# Designing a minibinder against ribosomal protein bS6

The target is small ribosomal subunit protein bS6 from Poribacteria bacterium.

Target sequence: MREPRQYEVMFIIKPDLGAERTNDSINQVVEYMESNGCQVKRVERWGIRRLAYEIKKGQKFREGYYVIIIFDCDPQFAEPFKRWLMLRDEVLRVLLVRSEADPTKPIKPPTVEVLDVYEEELTPPQTTASSQASSQQSEKEG

Starting binder: QNNKKEKIKKKFLEKMKKLIRKNLGEEEAKELEEKAEKVLKKLLKEDEDEEEFKQDLRLYKLLVLRKIQYKQ

Computed backbone of the complex, before any changes:
């Protein structure tokens, strides 16, 4: 048995469910977490935001409803929880990380959302010191 | 396959460090940079293809931006 640790999970819900079904999904996730011993400390609803890349799950999505939950749980549950969450039909993506956030302080969504639509920041290197380039050089590093 | 993800991780981490250093003081930046490196190492170990890894990195950038906003 391990001591609980604090995590934050960001997950993205299909944008076309509507408010009722979106809220139902979030409630079901929280209920699942609590029934497995998690202590949910904060739920942040960021709402509909653009995705950095299209995600295909049945159809293609360019937007999603972003949710962040800060919680404590047994570390052994973290990976099974992530898998469970990814398997939900309405969930497009999940990121789960350890957290040092203070859940009692209100935090609003990032104000620099435009930076995340700059997909070339994650394409192959654009180092200024060498041949920079077109996309083809960036993709050939192996 | 992991070689490509490792190179992507290194490039992303360097850009992330620039973002962090631009917006935080030296002590706070060092702490967040060390955490970011640990998180990216964990993400690299996951059984995901290259495209999924890139998406995880972009989501993590949002979490870092949120933390920068919080500390300001």
């Amino acid at each position: 048995m391990r001591e609980p640790r604090q995590y934050e999970v960001m997950f993205i819900i299909k944008p076309d469910l509507g408010a009722e079904r979106t809220n139902d999904s979030i409630n079901q996730v929280v209920e699942y977490m609590e029934s497995n011993g998690c202590q949910v400390k904060r739920v942040e609803r960021w709402g509909i935001r653009r995705l950095a890349y299209e995600i295909k799950k049945g159809q293609k999505f360019r937007e999603g409803y972003y949710v962040i939950i800060i919680f404590d749980c047994d570390p052994q549950f973290a990976e099974p929880f992530k898998r469970w969450l990814m398997l939900r039909d309405e969930v497009l993506r999940v990121l789960l990380v350890r957290s040092e956030a203070d859940p009692t302080k209100p935090i609003k969504p990032p104000t620099v959302e435009v930076l995340d639509v700059y997909e070339e920041e994650l394409t192959p290197p654009q180092t200024t010191a060498s041949s920079q380039a077109s996309s083809q050089q960036s993709e050939k590093e192996g | 396959q992991n070689n490509k993800k490792e190179k992507i991780k290194k490039k992303f981490l360097e850009k992330m460090k620039k973002l962090i250093r631009k917006n935080l003081g030296e002590e706070e930046a060092k702490e967040l940079e060390e955490k970011a490196e640990k998180v990216l190492k964990k993400l690299l170990k996951e059984d995901e293809d290259e495209e999924e890894f890139k998406q995880d990195l972009r989501l993590y950038k949002l979490l870092v931006l949120r933390k920068i906003q919080y500390k300001q």

All structures here are computer models, so read every effect on binding as a prediction and not a measurement.

## Helix 1 and the target-facing side of helix 3

The first mutant is K11M+E51Y. Neither K11 in binder helix 1 nor E51 in helix 3 has a lasting contact with the target. Predicted affinity is essentially unaltered, so the starting design remains the running best. M11 lies against target T123, P124 and P125, while Y51 meets target Y53 and hydrogen bonds to the backbone of target E54. Binder R58 and L65 lose contacts, which may offset these gains.

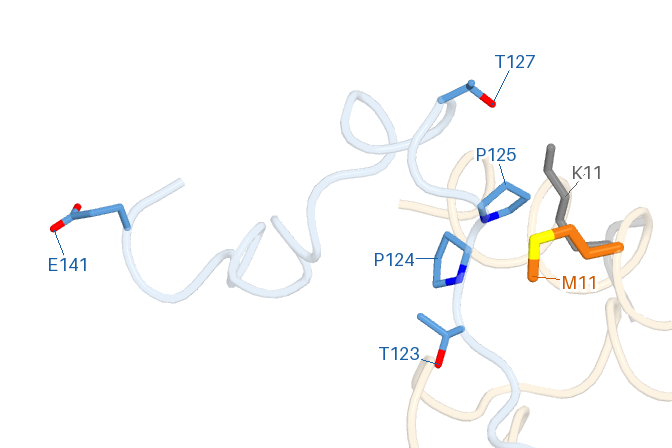
K11M beside target T123, P124 and P125, with the old side chain gray, the new one orange and target residues blue. These views use one predicted model apiece and draw its polar contacts as dashes; the text counts only contacts that most of the models share.

K7E+L62P changes K7, a helix 1 residue with no stable target contact, and L62, which rests on target M10, Y66 and P110 from helix 3. Following these swaps, the modeled complex is far less stable, and both are dropped. The binder cannot be placed reliably. Proline is the natural suspect because it disrupts helical hydrogen bonding, though K7E is not tested separately.

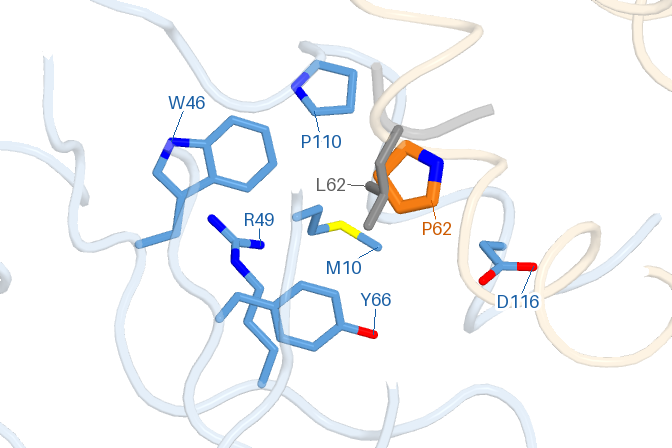
L62P with target M10, W46, Y66 and P110.

K4R swaps a helix 1 lysine that has no consistent partner on the target. As far as predicted binding goes, it is neutral and is not adopted here. The arginine keeps the charge and finds no partner either.

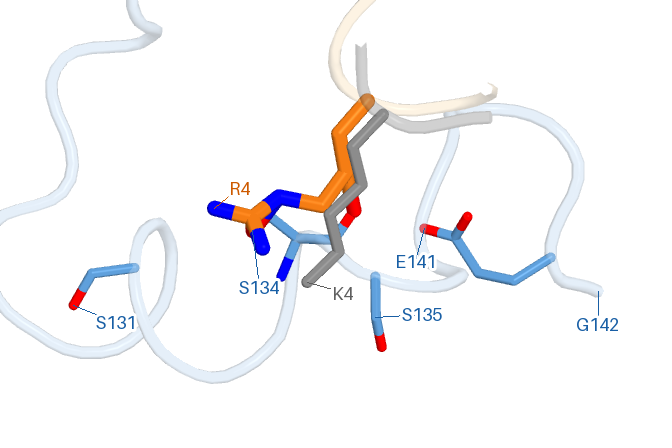
K4R with target S131, S134, S135, E141 and G142.

E51L+L63Q pairs the unengaged E51 with L63, a helix 3 leucine seated on target M10 and L95. The result is predicted to bind more loosely than the running best and is discarded. L51 reaches target Y53, but binder R58 stops leaning on that ring, and Q63 only grazes target E8, M10, L95 and V97. Lost hydrophobic contact at position 63 is a plausible cause, though either swap could contribute.

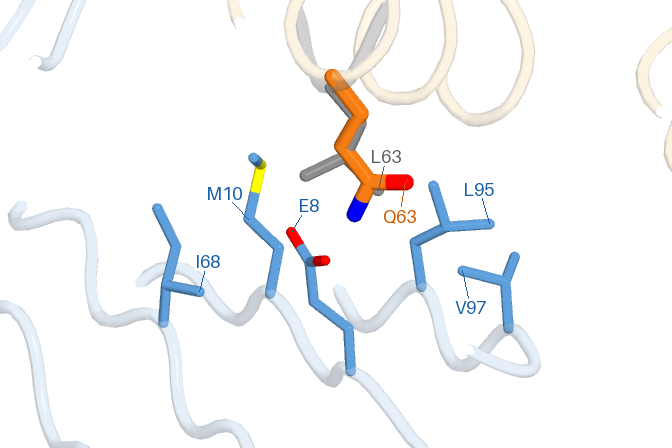
L63Q with target E8, M10, L95 and V97.

In F12M+K54R, the helix 1 residue F12 starts against target L122, and K54 in helix 3 just brushes target Y53 and L122. Predicted affinity afterward is about unchanged, and the running best stays. M12 preserves the L122 contact. R54 settles against Y53 as binder R58 leaves it, which looks like an even trade.

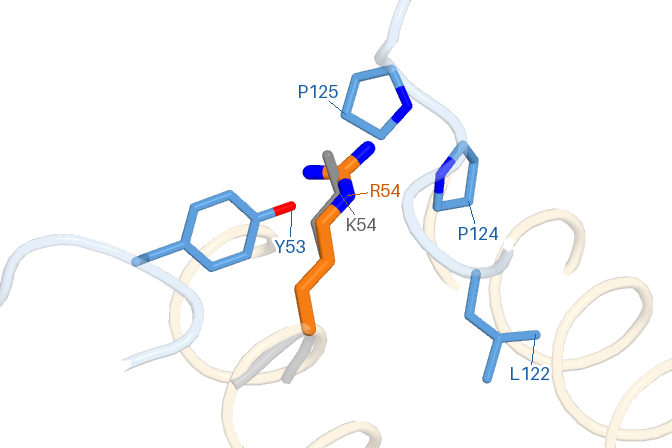
K54R with target Y53, L122, P124 and P125.

## Helix 2 and the end of helix 3

Next is K35N+Y70E. In helix 2, K35 forms a salt bridge with target E100 and a hydrogen bond to the backbone of target R98. Y70, at the end of helix 3, lies against target K105 and I107 and hydrogen bonds to K105. The predicted affinity is improved, making this the running best. N35 only skims R98, and E70 keeps the I107 contact. Glutamate may suit the lysine-bearing target loop, but the contacts mostly shrink and do not explain the gain or assign it to either swap.

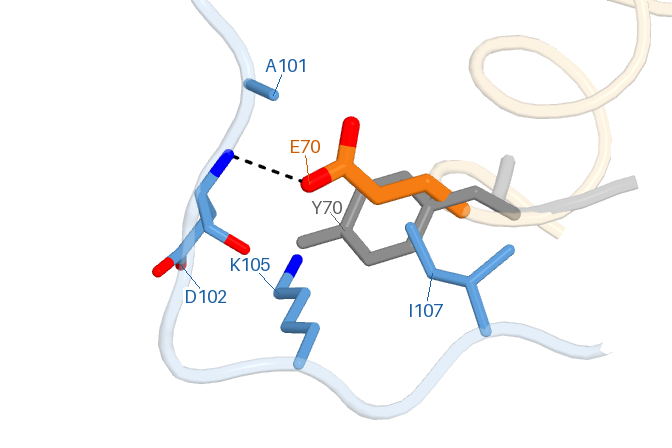
Y70E with target A101, D102, K105 and I107.

## The middle of helix 3

L57G replaces a leucine that makes only glancing contact with target L122. With this swap, the complex is predicted to be much less stable, so L57 stays. No trustworthy bound pose emerges. So small a contact hardly accounts for that, and the likelier reason is that glycine weakens the helix or removes support within the binder.

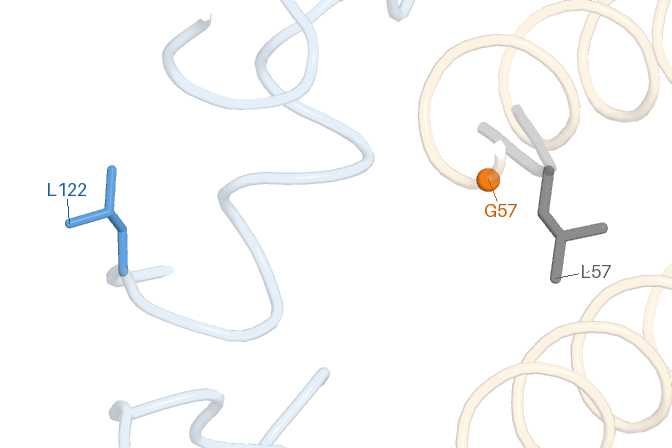
L57G with target L122.

D56G removes an aspartate that forms a salt bridge with target R93 and touches target L95. For predicted binding, the swap is detrimental and is rejected. G56 is scarcely in contact with either residue, the pose shifts, and binder Q55 also loses its hydrogen bond to R93. Binder D47 picks up a salt bridge to R93, apparently too little to make up for the lost aspartate and a more flexible helix.

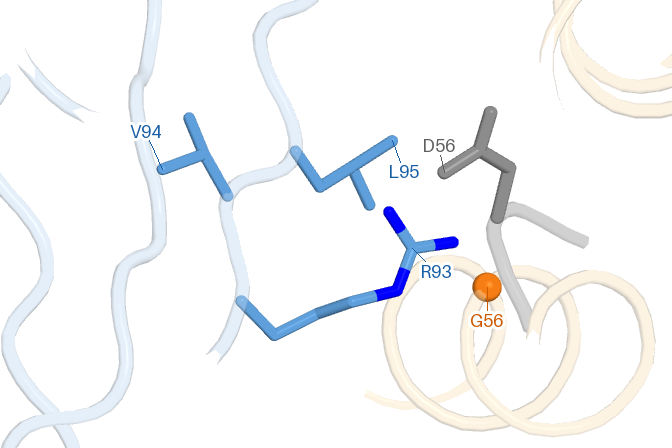
D56G with target R93, V94 and L95.

N35D+L63H alters N35, which lightly touches target R98, and L63, which here rests on target M10. This mutant is expected to bind about as tightly as the running best and is not carried forward. D35 remains marginal, while H63 hydrogen bonds to target E8, and binder K67 gains a salt bridge to that same glutamate. These polar contacts may compensate for leaving M10, so position 63 need not be strictly hydrophobic.

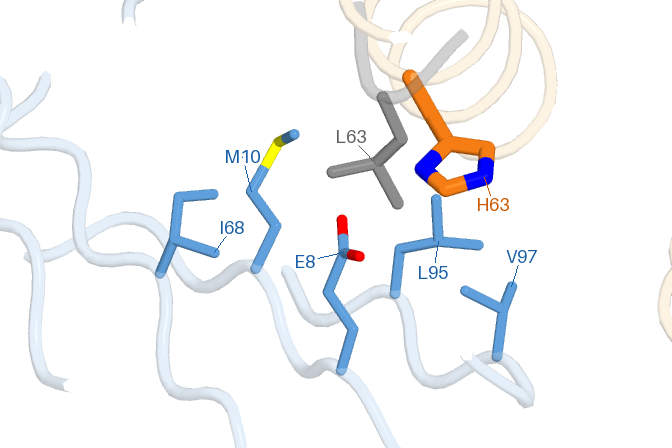
L63H with target E8, M10, L95 and V97.

## Helix 3 along the target's loops and sheet

K67R changes a lysine that hydrogen bonds to the backbone of target E100. Modeled affinity after the swap is improved, and it joins the running best. R67 lies along target E100 and A101, and binder E70 now reaches target A101 and D102. Arginine's broad, flat end probably fits this loop more fully, enough to outweigh bringing E70 near the negative D102.

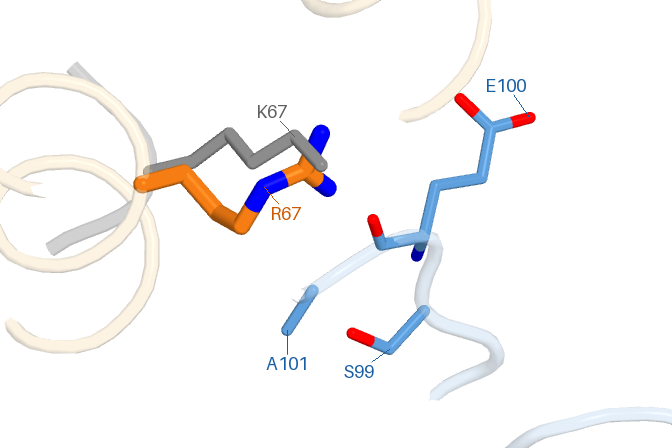
K67R with target S99, E100 and A101.

K4R+L59N revisits K4, which now touches target G142, and changes L59, which sits among target M10, I12, R93 and L95. Predicted affinity improves, and both swaps are kept. R4 merely grazes target L122. N59 retains the M10 contact and adds a hydrogen bond to target Y66, while binder D47 and E52 engage R93. Since K4R alone was neutral in the starting design, L59N is the likelier contributor, perhaps because its amide gives the tyrosine hydroxyl a partner.

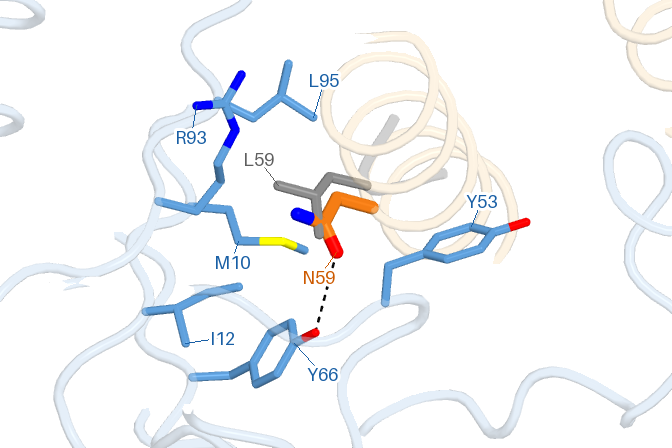
L59N with target M10, I12, Y66, R93 and L95.

D56S+L63V targets the D56 salt bridge to target R93 and the L63 contacts with target M10 and L95. The resulting complex is computed to be far less stable, and neither swap survives. S56 has no persistent contact, V63 touches target E8 instead, and the binder shifts. Serine lacks the charge to pair with R93, and valine is short and less suited to a helix, so both may contribute.

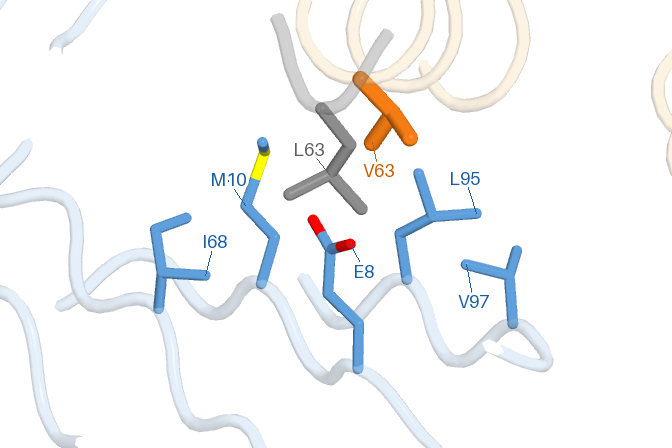
L63V with target E8, M10, L95 and V97.

L63A+E70Q changes the same leucine along with E70, which contacts target A101, D102 and K105. In the predictions the pair is strongly detrimental to binding, so the running best stands. Q70 keeps the glutamate's contacts and adds target I107, whereas A63 hardly reaches target E8 and M10. That points to a gap left at position 63, although losing the charge at 70 could matter too.

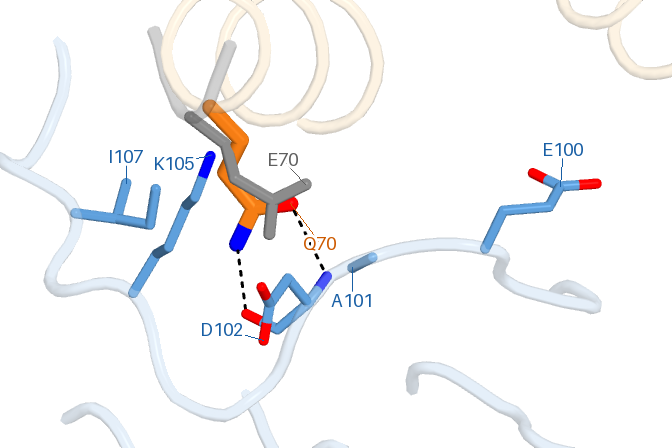
E70Q with target A101, D102, K105 and I107.

## The contacts flanking the target's sheet

In E46Q+L57F, the helix 2 residue E46 starts with a salt bridge to target K82, close to the like-charged target E79, while L57 now rests on target Y118. The mutant is predicted to be a far looser binder than the running best and is set aside. Q46 has only faint contact with K82, and F57 with target L122. The pose moves, taking binder L43 off target L95. The lost salt bridge, the bulkier ring or both could be responsible.

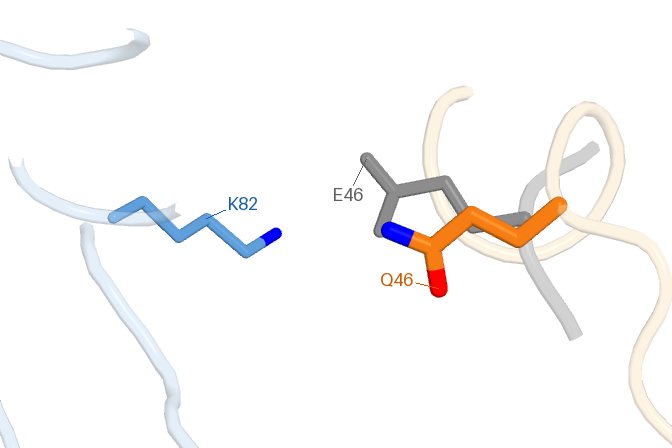
E46Q with target K82, with the old binder superimposed on the new pose.

Q55E+L62A changes two helix 3 residues. Q55 touches target L51 and A52 and hydrogen bonds to the backbone of target A52 and Y53, while L62 nestles among target M10, W46, P110 and V112. Predicted affinity drops sharply, and the swaps are not kept. E55 preserves the hydrogen bonds, but A62 retains only W46, and binder Y60 and L63 leave target L95. An underfilled hydrophobic patch seems the likeliest cause, though the new charge at 55 is not ruled out.

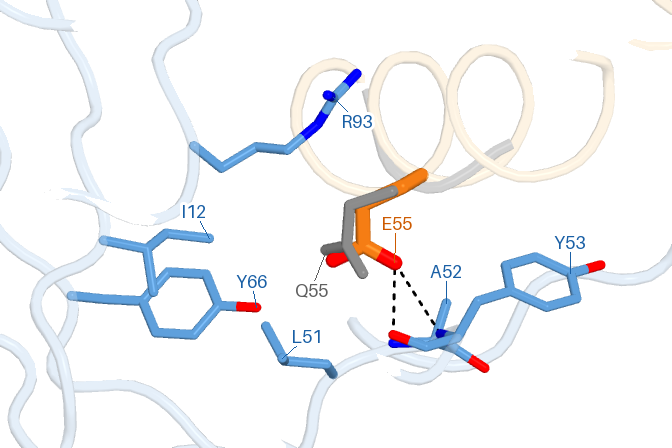
Q55E with target L51, A52, Y53 and R93.

R58E reverses the charge of a helix 3 arginine that hydrogen bonds to the backbone of target R50 and touches target A52 and Y118. Computed affinity is practically unaltered, and R58 stays. E58 loses the hydrogen bond but still meets A52 and adds target V114. This suggests that neither the positive charge nor that bond is essential.

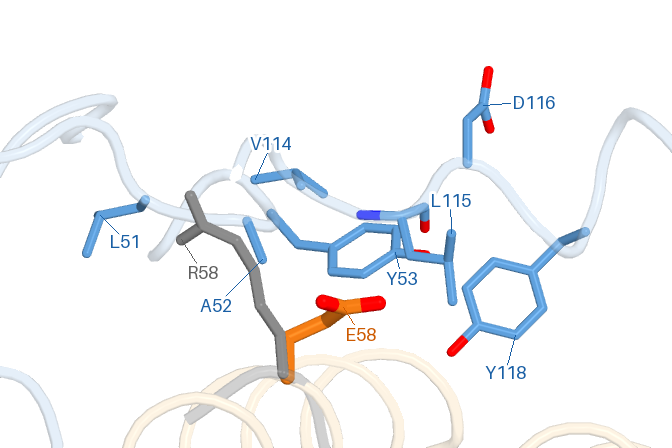
R58E with target A52, Y53, V114 and Y118.

E31R changes a helix 2 glutamate that sits against target E100, negative beside negative. Following this swap, the predicted complex is more stable, and it becomes the running best. R31 keeps the contact and forms a salt bridge with E100. Turning repulsion into attraction probably explains the gain, even though binder R66 loses its salt bridge to target E8 and binder E70 leaves target K105.

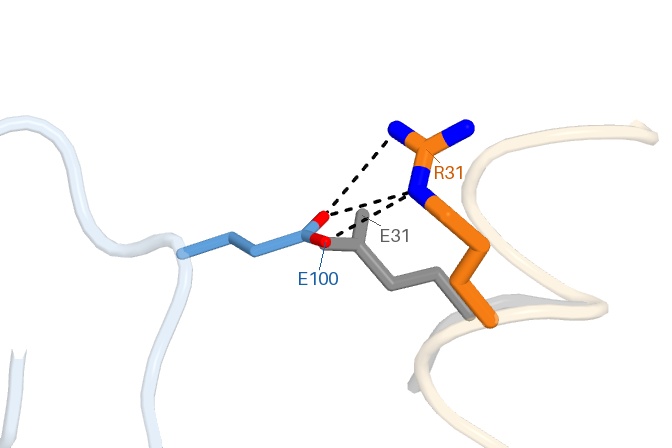
E31R with target E100.

## The whole interface

The best design overall carries K4R+E31R+K35N+L59N+K67R+Y70E. It is predicted to bind far better than the starting design, with a confidently modeled interface.

Final binder: QNNRKEKIKKKFLEKMKKLIRKNLGEEEAKRLEENAEKVLKKLLKEDEDEEEFKQDLRNYKLLVLRRIQEKQ

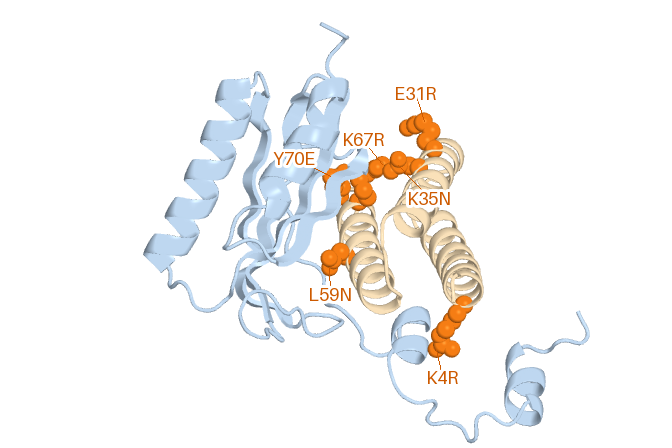
The final complex, with the target pale blue, the binder pale orange and side chains that differ from the start as orange spheres.

The predictions favor an intact helix 3 laid across the target's sheet, with leucine-sized side chains at its center. Binder L62 covers target M10, W46 and V112, and L63 covers M10 and L95, supported by binder V39, L43 and Y60 around target L95 and V97. Histidine appears tolerable at 63, where it can reach target E8. At 59, the models favor a small amide that can hydrogen bond to target Y66.

Around that center, the favored designs mostly match the target's charges. Binder D56 and D47 pair with target R93, binder E46 with target K82, and binder R66 with target E44. Arginines at 31 and 67 suit the target's E100 loop. N35 and E70 are favored as a pair, with their separate roles unresolved.

The predictions argue against glycine or proline in the middle of helix 3, and against an acidic residue at 31 facing target E100. Mutants that shrink L62 or L63, replace L57, or remove the charge of D56 or E46 also fare poorly, although most of that evidence comes from paired swaps. Binder positions 4, 11, 12, 54 and 58 look more forgiving.